Designing a nanobody against a DUF4148 domain-containing protein

The target is a DUF4148 domain-containing protein from Sphingomonadaceae: MSAIAMLVIALPTPANAQAWSTISSTPAGPSVERQVNRIRQDIRNGRETGQLSRREAKNLRRTAGNIDLRAGMYAQNGLTDSERSFLDSNAAALRSQVVVQRSQTKR

The starting nanobody, numbered sequentially along its chain, is: DVQLQASGGGSVQAGGSLRLSCVASQNISDFVIMGWYRQVPGSQRERVALIDDEFKSYAGSVEGRFTISRDNAKNSIYLQMNNLKPEDSAVYYCRARDGNDYWGQGTQVTVSS

This is the structural model for those sequences.
């Protein structure tokens, strides 16, 4: 005599949906502060090697400083996922700009 | 020297609305970021809302009720505050940064139940 009731199957689904809703982000990489500090070091290296002009380095440093200002203001109570993602994309764009400008031949 | 002038505070009943304004003495496009903070006596100033050209951010306690906006032609930012609660009562401050840190005078918001 089979006693397996089909009612048990319907109950587990809500718990899975709630579990998925609480997983909101991937683990964060290095802090925005550490990312920006690494970028500043790359800018200095580009100046020392002649890969960046004085003007290029000044503009890149200004962009790095602006990211720090934003991060400081957003982080008062910890960054939300959207704030962190926004700052990460800004840092990634700046890192790419530094790489591109350093790869160009300077006169 | 940069001046920020905040206005629009007042007294309202719970569930009411107010709109705060902050007028800057220079083009607000020159700031990296601007925003609104609030302070209840005995507490630190807390972030309410931030804006730059690309992004708006809100404290969790006000998200969905408050909206920050900017009008570059009027050198102003605004805070539209809807569905106000007694816990929103505070002095509200405008802040701007361009490398330096600028604060406006506060404007009092009082919400009665």

Every structure and outcome here is computed, and none comes from measured binding.

What happens with asparagine in place of Val32, in the binder's CDR1 loop? Predicted affinity decreases sharply. Valine rests against the target's Asn66, Leu69 and Arg70, whereas the variant cannot be placed on the target with confidence. A polar amide is probably a poor stand-in for a compact hydrophobic group beside Leu69. The starting sequence remains the working design.

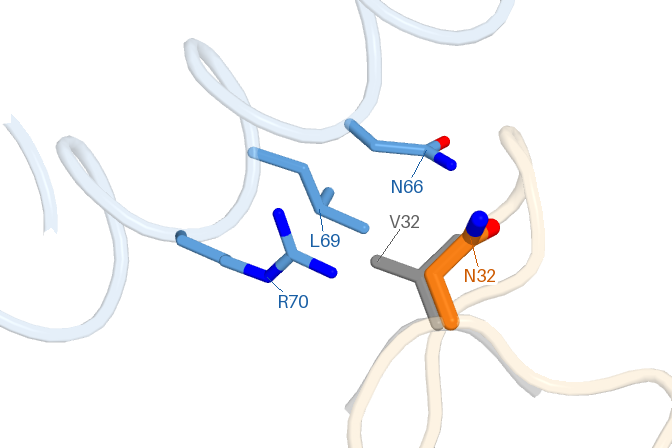
Asparagine in place of Val32 near the target's Asn66, Leu69 and Arg70, with the old side chain gray, the new one orange and target residues blue. In every panel, a dashed line is a polar contact in that particular model; only those that persist from model to model count as bonds in the text.

How does the binder fare with glycine in place of Asp53, in CDR2? Predicted affinity increases. Neither residue keeps a steady contact with the target, so the contacts do not explain the gain. Removing a negative charge or allowing the loop more backbone freedom might help, but both are conjectures. Gly53 joins the working design.

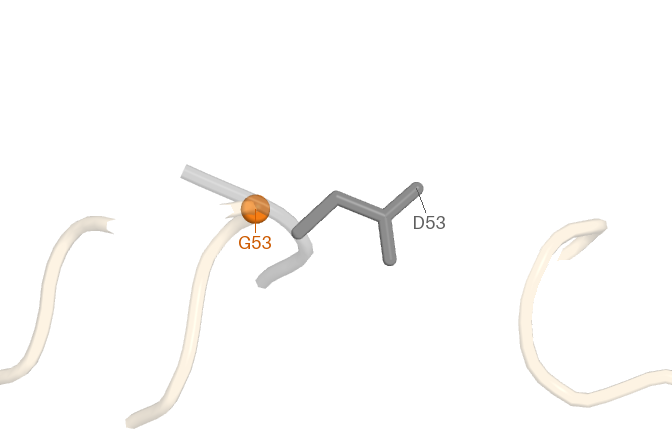
Glycine in place of Asp53, with no target residue close enough to be drawn.

What about methionine in place of Arg97, in CDR3? The predicted effect is negative. Both side chains lie against the target's Leu69 and Met73, so the contact partners offer no explanation. Methionine resembles the long, greasy stem of arginine but lacks its charged tip, which may matter even without a salt bridge to the target. Arg97 stays.

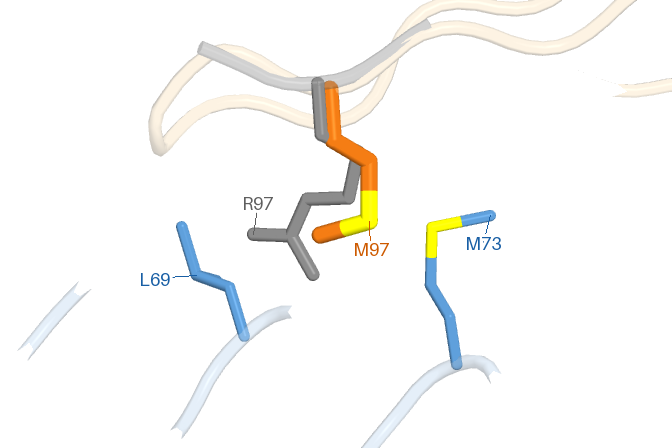
Methionine in place of Arg97, beside the target's Leu69 and Met73.

Nearby in CDR3, what does valine in place of Arg95 do? Predicted affinity decreases. Valine touches the target's Met73, as arginine does, and the binder's framework residue Tyr37 gains a contact with the target's Gln76. The design thus loses ground while adding a contact, perhaps because arginine's shape or charge is missed. The working design keeps Arg95.

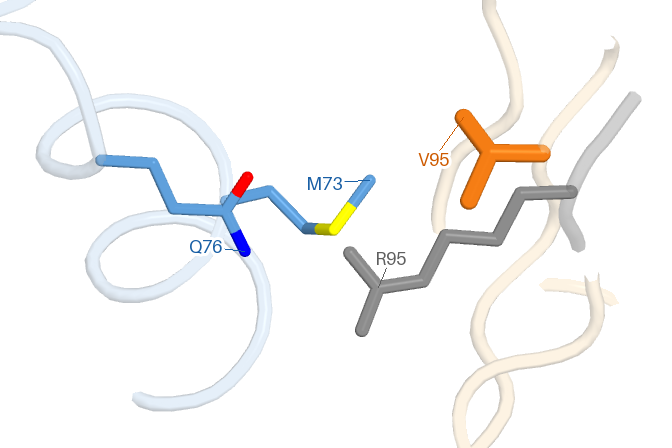
Valine in place of Arg95, with the target's Met73 and Gln76.

Back in CDR2, what follows from valine in place of Phe55? The effect on predicted affinity is negative. The phenylalanine ring spans the target's Tyr74, Ser82, Glu83 and Phe86, while valine reaches only Phe86. The binder's Asp52 also loses touch with Phe86, and its Ser57 no longer presses against Glu83.

There are gains elsewhere: the binder's Ile33 meets the target's Arg70, and its Tyr37 touches Gln76 and hydrogen-bonds to the backbone of Met73. These apparently cannot make up for a broad ring between aromatic neighbours, and Phe55 is retained.

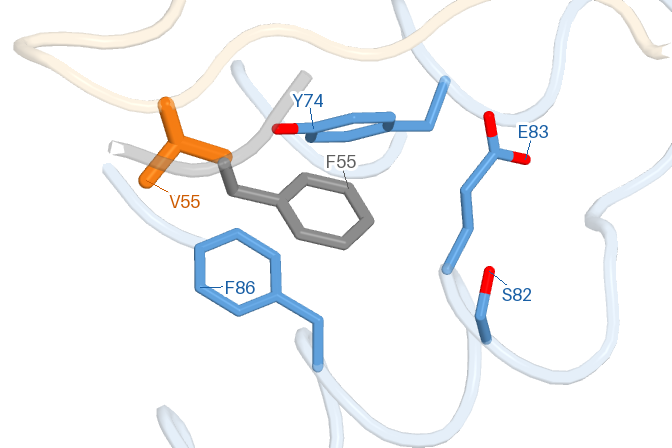
Valine in place of Phe55, among the target's Tyr74, Ser82, Glu83 and Phe86.

What does leucine in place of Arg95 bring? Predicted affinity decreases relative to the working design. Arginine lies against the target's Met73, but leucine only grazes it. Since valine keeps that contact and also falls short, looser packing is unlikely to be the whole story. Both lack arginine's reach and charge, and the arginine stays.

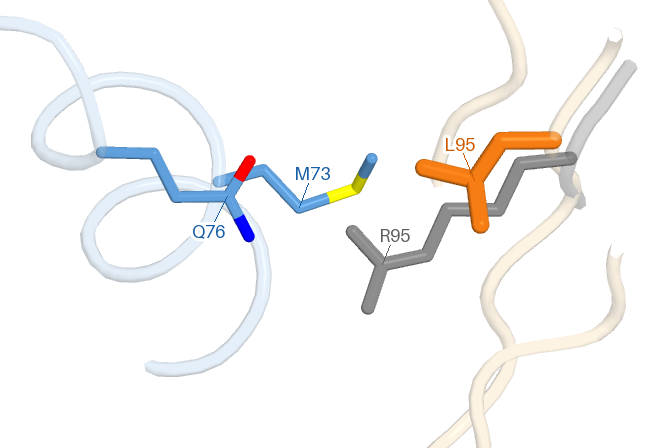
Leucine in place of Arg95, near the target's Met73 and Gln76.

How does proline in place of Leu50, in CDR2, compare? The predicted effect is strongly negative. Leucine covers the target's Met73 and Tyr74, while proline keeps only Tyr74. The binder's Ser57 also comes away from Tyr74, and its Arg97 from Leu69.

New contacts form, with the binder's Ile33 touching the target's Arg70, and its Tyr37 and Arg47 hydrogen-bonding to the backbones of Met73 and Gly78 respectively. Proline is short, constrains the backbone and has no amide hydrogen to donate, so it may both thin the packing and distort the binder. Leu50 is kept.

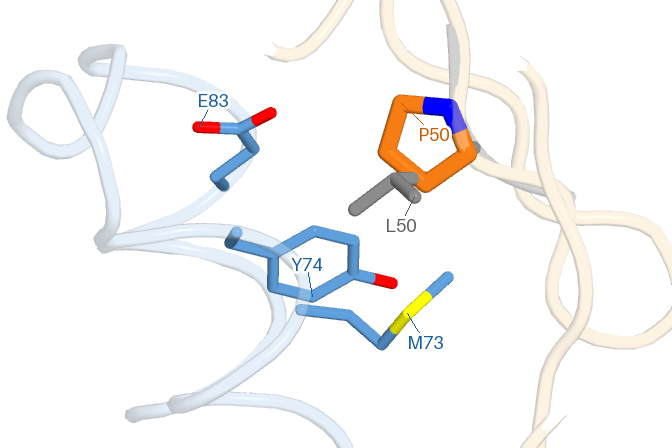
Proline in place of Leu50 near the target's Met73, Tyr74 and Glu83, with the old binder laid onto the new pose.

What is the result of isoleucine in place of Asp52, also in CDR2? There is a large decrease in predicted affinity. Aspartate forms a salt bridge with the target's Arg70, hydrogen-bonds to Tyr74 and lies against Arg70 and Phe86. With isoleucine, no reliable pose emerges. Its branched hydrocarbon can make neither polar interaction and may crowd the site, so the substitution is dropped.

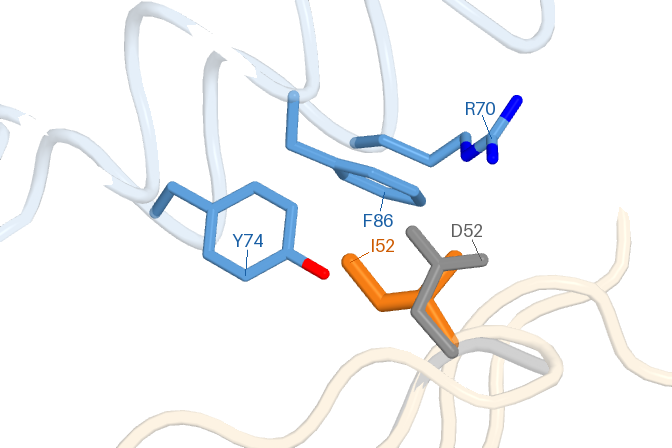
Isoleucine in place of Asp52, laid onto the earlier design's pose beside the target's Arg70, Tyr74 and Phe86.

And serine in place of Asp52? Predicted affinity increases. Serine makes just a hydrogen bond to the target's Arg70, giving up the salt bridge, the bond to Tyr74 and the packing against Arg70 and Phe86. The lost contacts would hardly suggest this result. One possibility is that a small, neutral hydroxyl satisfies Arg70 while costing less to pull out of water than a carboxylate. The working design now carries Ser52 along with Gly53.

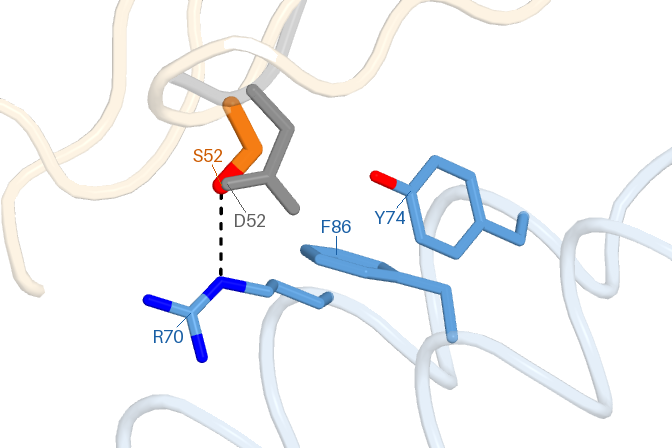
Serine in place of Asp52, with the target's Arg70, Tyr74 and Phe86.

On this background, what does asparagine in place of Val32 do? Again the predicted effect is large and negative. This time the binder adopts a different pose. Where valine sits on the target's Asn66, Leu69 and Arg70, asparagine touches Glu33 and Asp68 and hydrogen-bonds to Asn37, Asp68 and the backbone of Glu33. Both asparagine trials suggest that valine helps hold the original arrangement, and it remains.

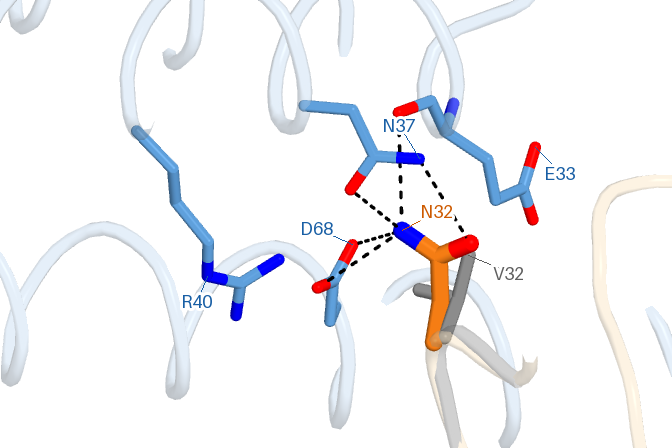
Asparagine in place of Val32 near the target's Glu33, Asn37, Arg40 and Asp68, with the old binder laid onto the new pose.

What comes of methionine in place of Ser52? Predicted affinity decreases steeply. Serine hydrogen-bonds to the target's Arg70, whereas the methionine variant has no dependable placement. Aspartate and serine both support a pose here, and isoleucine and methionine do not, which points to a need for a short polar group beside Arg70. Ser52 stays.

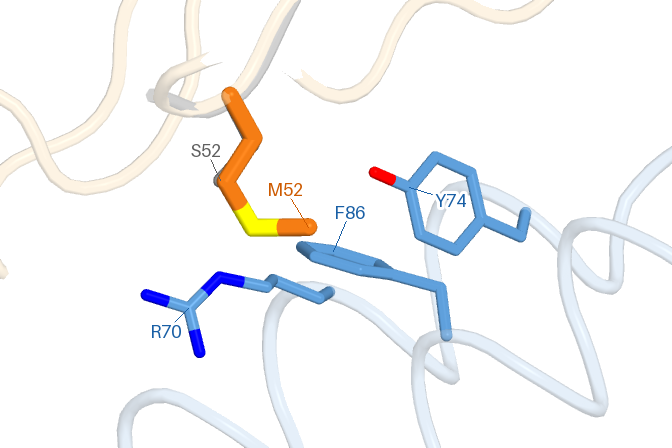
Methionine in place of Ser52, laid onto the earlier design's pose beside the target's Arg70, Tyr74 and Phe86.

Further along CDR2, how does asparagine in place of Ser57 fare? The predicted effect is strongly negative. Both residues touch the target's Glu83 and hydrogen-bond to it, but only serine also sits against Tyr74. Keeping the hydrogen bond is evidently not enough, and the larger amide may fit poorly between these two neighbours. The working design is unchanged.

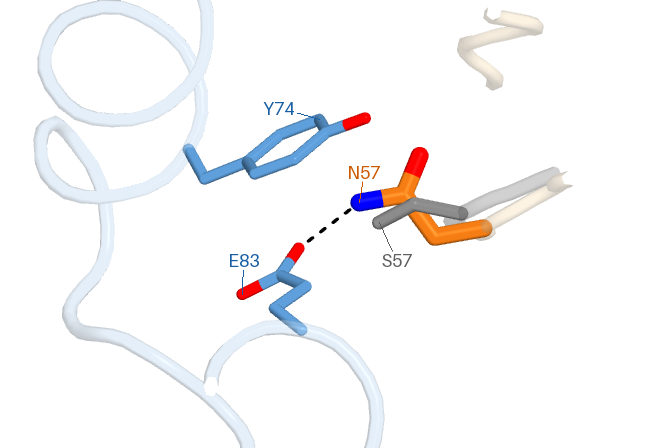
Asparagine in place of Ser57, with the target's Tyr74 and Glu83.

What happens with asparagine in place of Phe55? Predicted affinity decreases greatly, and the pose shifts. Asparagine hydrogen-bonds to the target's Tyr74 and touches Phe86, but the ring's packing against Tyr74, Ser82 and Glu83 is gone. A new polar bond seems to be poor compensation for that wide surface, so phenylalanine remains.

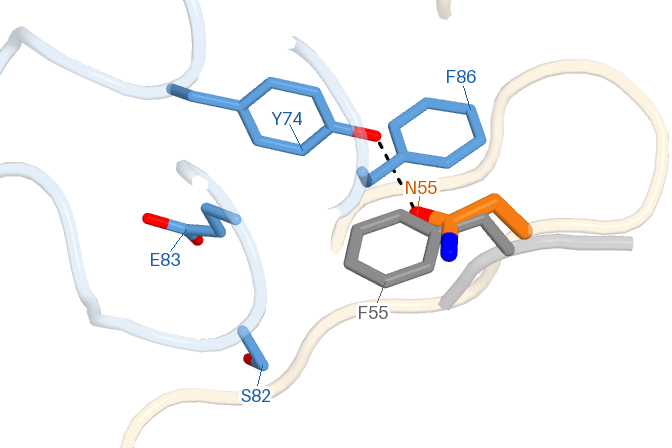
Asparagine in place of Phe55, among the target's Tyr74, Ser82, Glu83 and Phe86.

In CDR3, what about histidine in place of Arg97? The decrease in predicted affinity is large. Histidine meets the same target residues, Leu69 and Met73, leaving the loss unexplained by contacts. Like methionine, it is shorter than arginine and lacks a dependable positive charge, and either difference could matter. Arg97 is retained.

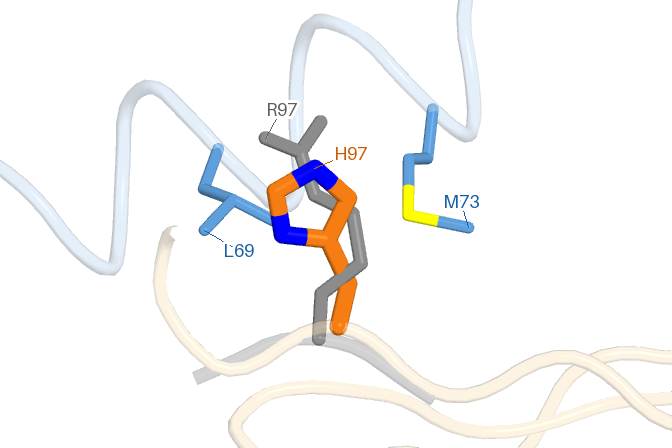
Histidine in place of Arg97, beside the target's Leu69 and Met73.

What does tryptophan in place of Arg95 do? Its predicted effect is strongly negative. Tryptophan keeps the contact with the target's Met73, but the binder's Leu50 loses its own contact with that residue. The bulky ring may disturb the fit around Met73. With neither small nor large hydrophobic residues matching arginine, Arg95 stays.

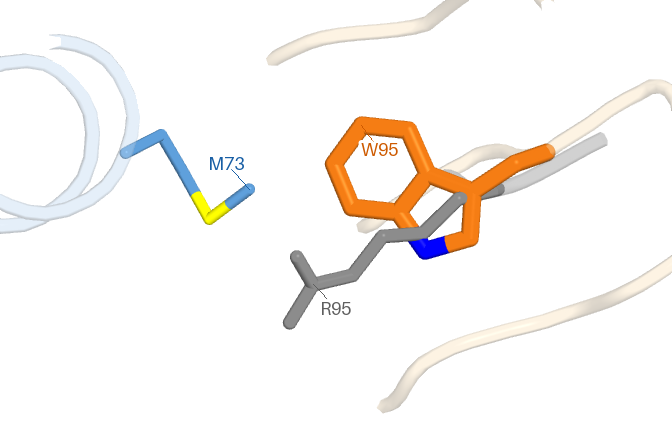
Tryptophan in place of Arg95, beside the target's Met73.

How does the design respond to tyrosine in place of Ser57? Predicted affinity decreases sharply. Serine fits against the target's Tyr74 and Glu83 and hydrogen-bonds to the latter, while the tyrosine variant yields no trustworthy pose. Tyrosine also has a hydroxyl, but carries it on a large ring. Together with the asparagine result, this suggests that space is tight, and Ser57 is kept.

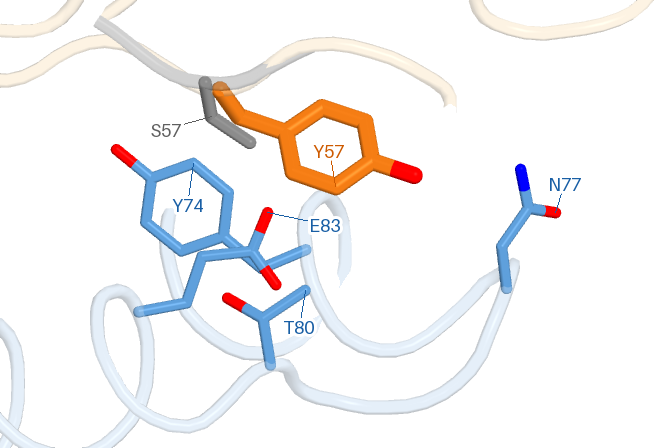
Tyrosine in place of Ser57, laid onto the earlier design's pose near the target's Tyr74, Asn77, Thr80 and Glu83.

What follows from leucine in place of Phe55? The predicted effect is large and negative. Leucine still touches the target's Tyr74, Glu83 and Phe86, but loses Ser82. A backbone hydrogen bond forms between this position and Tyr74, and the binder's Ser52 gains both a backbone hydrogen bond and packing with that same tyrosine. Even so, leucine joins valine and asparagine in falling short, which suggests that the flat aromatic shape matters. Phe55 stays.

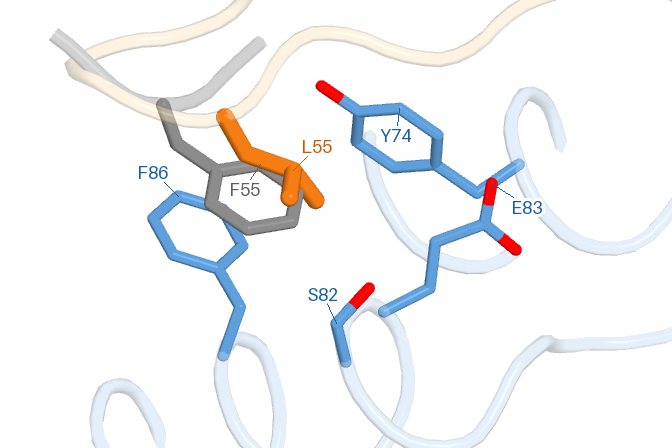
Leucine in place of Phe55, among the target's Tyr74, Ser82, Glu83 and Phe86.

The best design overall carries serine in place of Asp52 and glycine in place of Asp53. Its predicted affinity is far higher than that of the starting nanobody, and its modelled interface is moderately confident.

Its sequence is: DVQLQASGGGSVQAGGSLRLSCVASQNISDFVIMGWYRQVPGSQRERVALISGEFKSYAGSVEGRFTISRDNAKNSIYLQMNNLKPEDSAVYYCRARDGNDYWGQGTQVTVSS

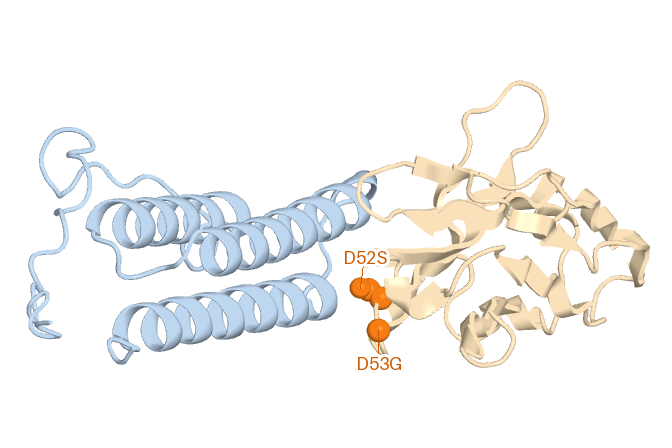
The whole final complex, with the target pale blue, the binder pale orange and the side chains that differ from the start as orange spheres.

What, then, does this target want from a binder? The predictions favor covering its helical surface around Leu69, Arg70, Met73, Tyr74, Glu83 and Phe86. On the binder, they favor compact, hydrophobic Val32 beside Leu69, Leu50 across Met73 and Tyr74, and aromatic Phe55 spanning Tyr74, Ser82, Glu83 and Phe86. Small polar side chains do best at positions 52 and 57, where serines hydrogen-bond to the target's Arg70 and Glu83 respectively.

Arginine is preferred at binder positions 95 and 97, both against the target's Met73, and glycine beats aspartate at 53, though contacts do not settle why. The binder's Ile33, against Met73 and Tyr74, and its Arg47, in a salt bridge with Glu83, also contribute contacts but are untested.

The predictions argue against asparagine at 32, proline at 50, bulky hydrophobic groups at 52, enlarging Ser57, and giving up the ring at 55 or either CDR3 arginine. They favor side chains of suitable size and character over simply adding contacts.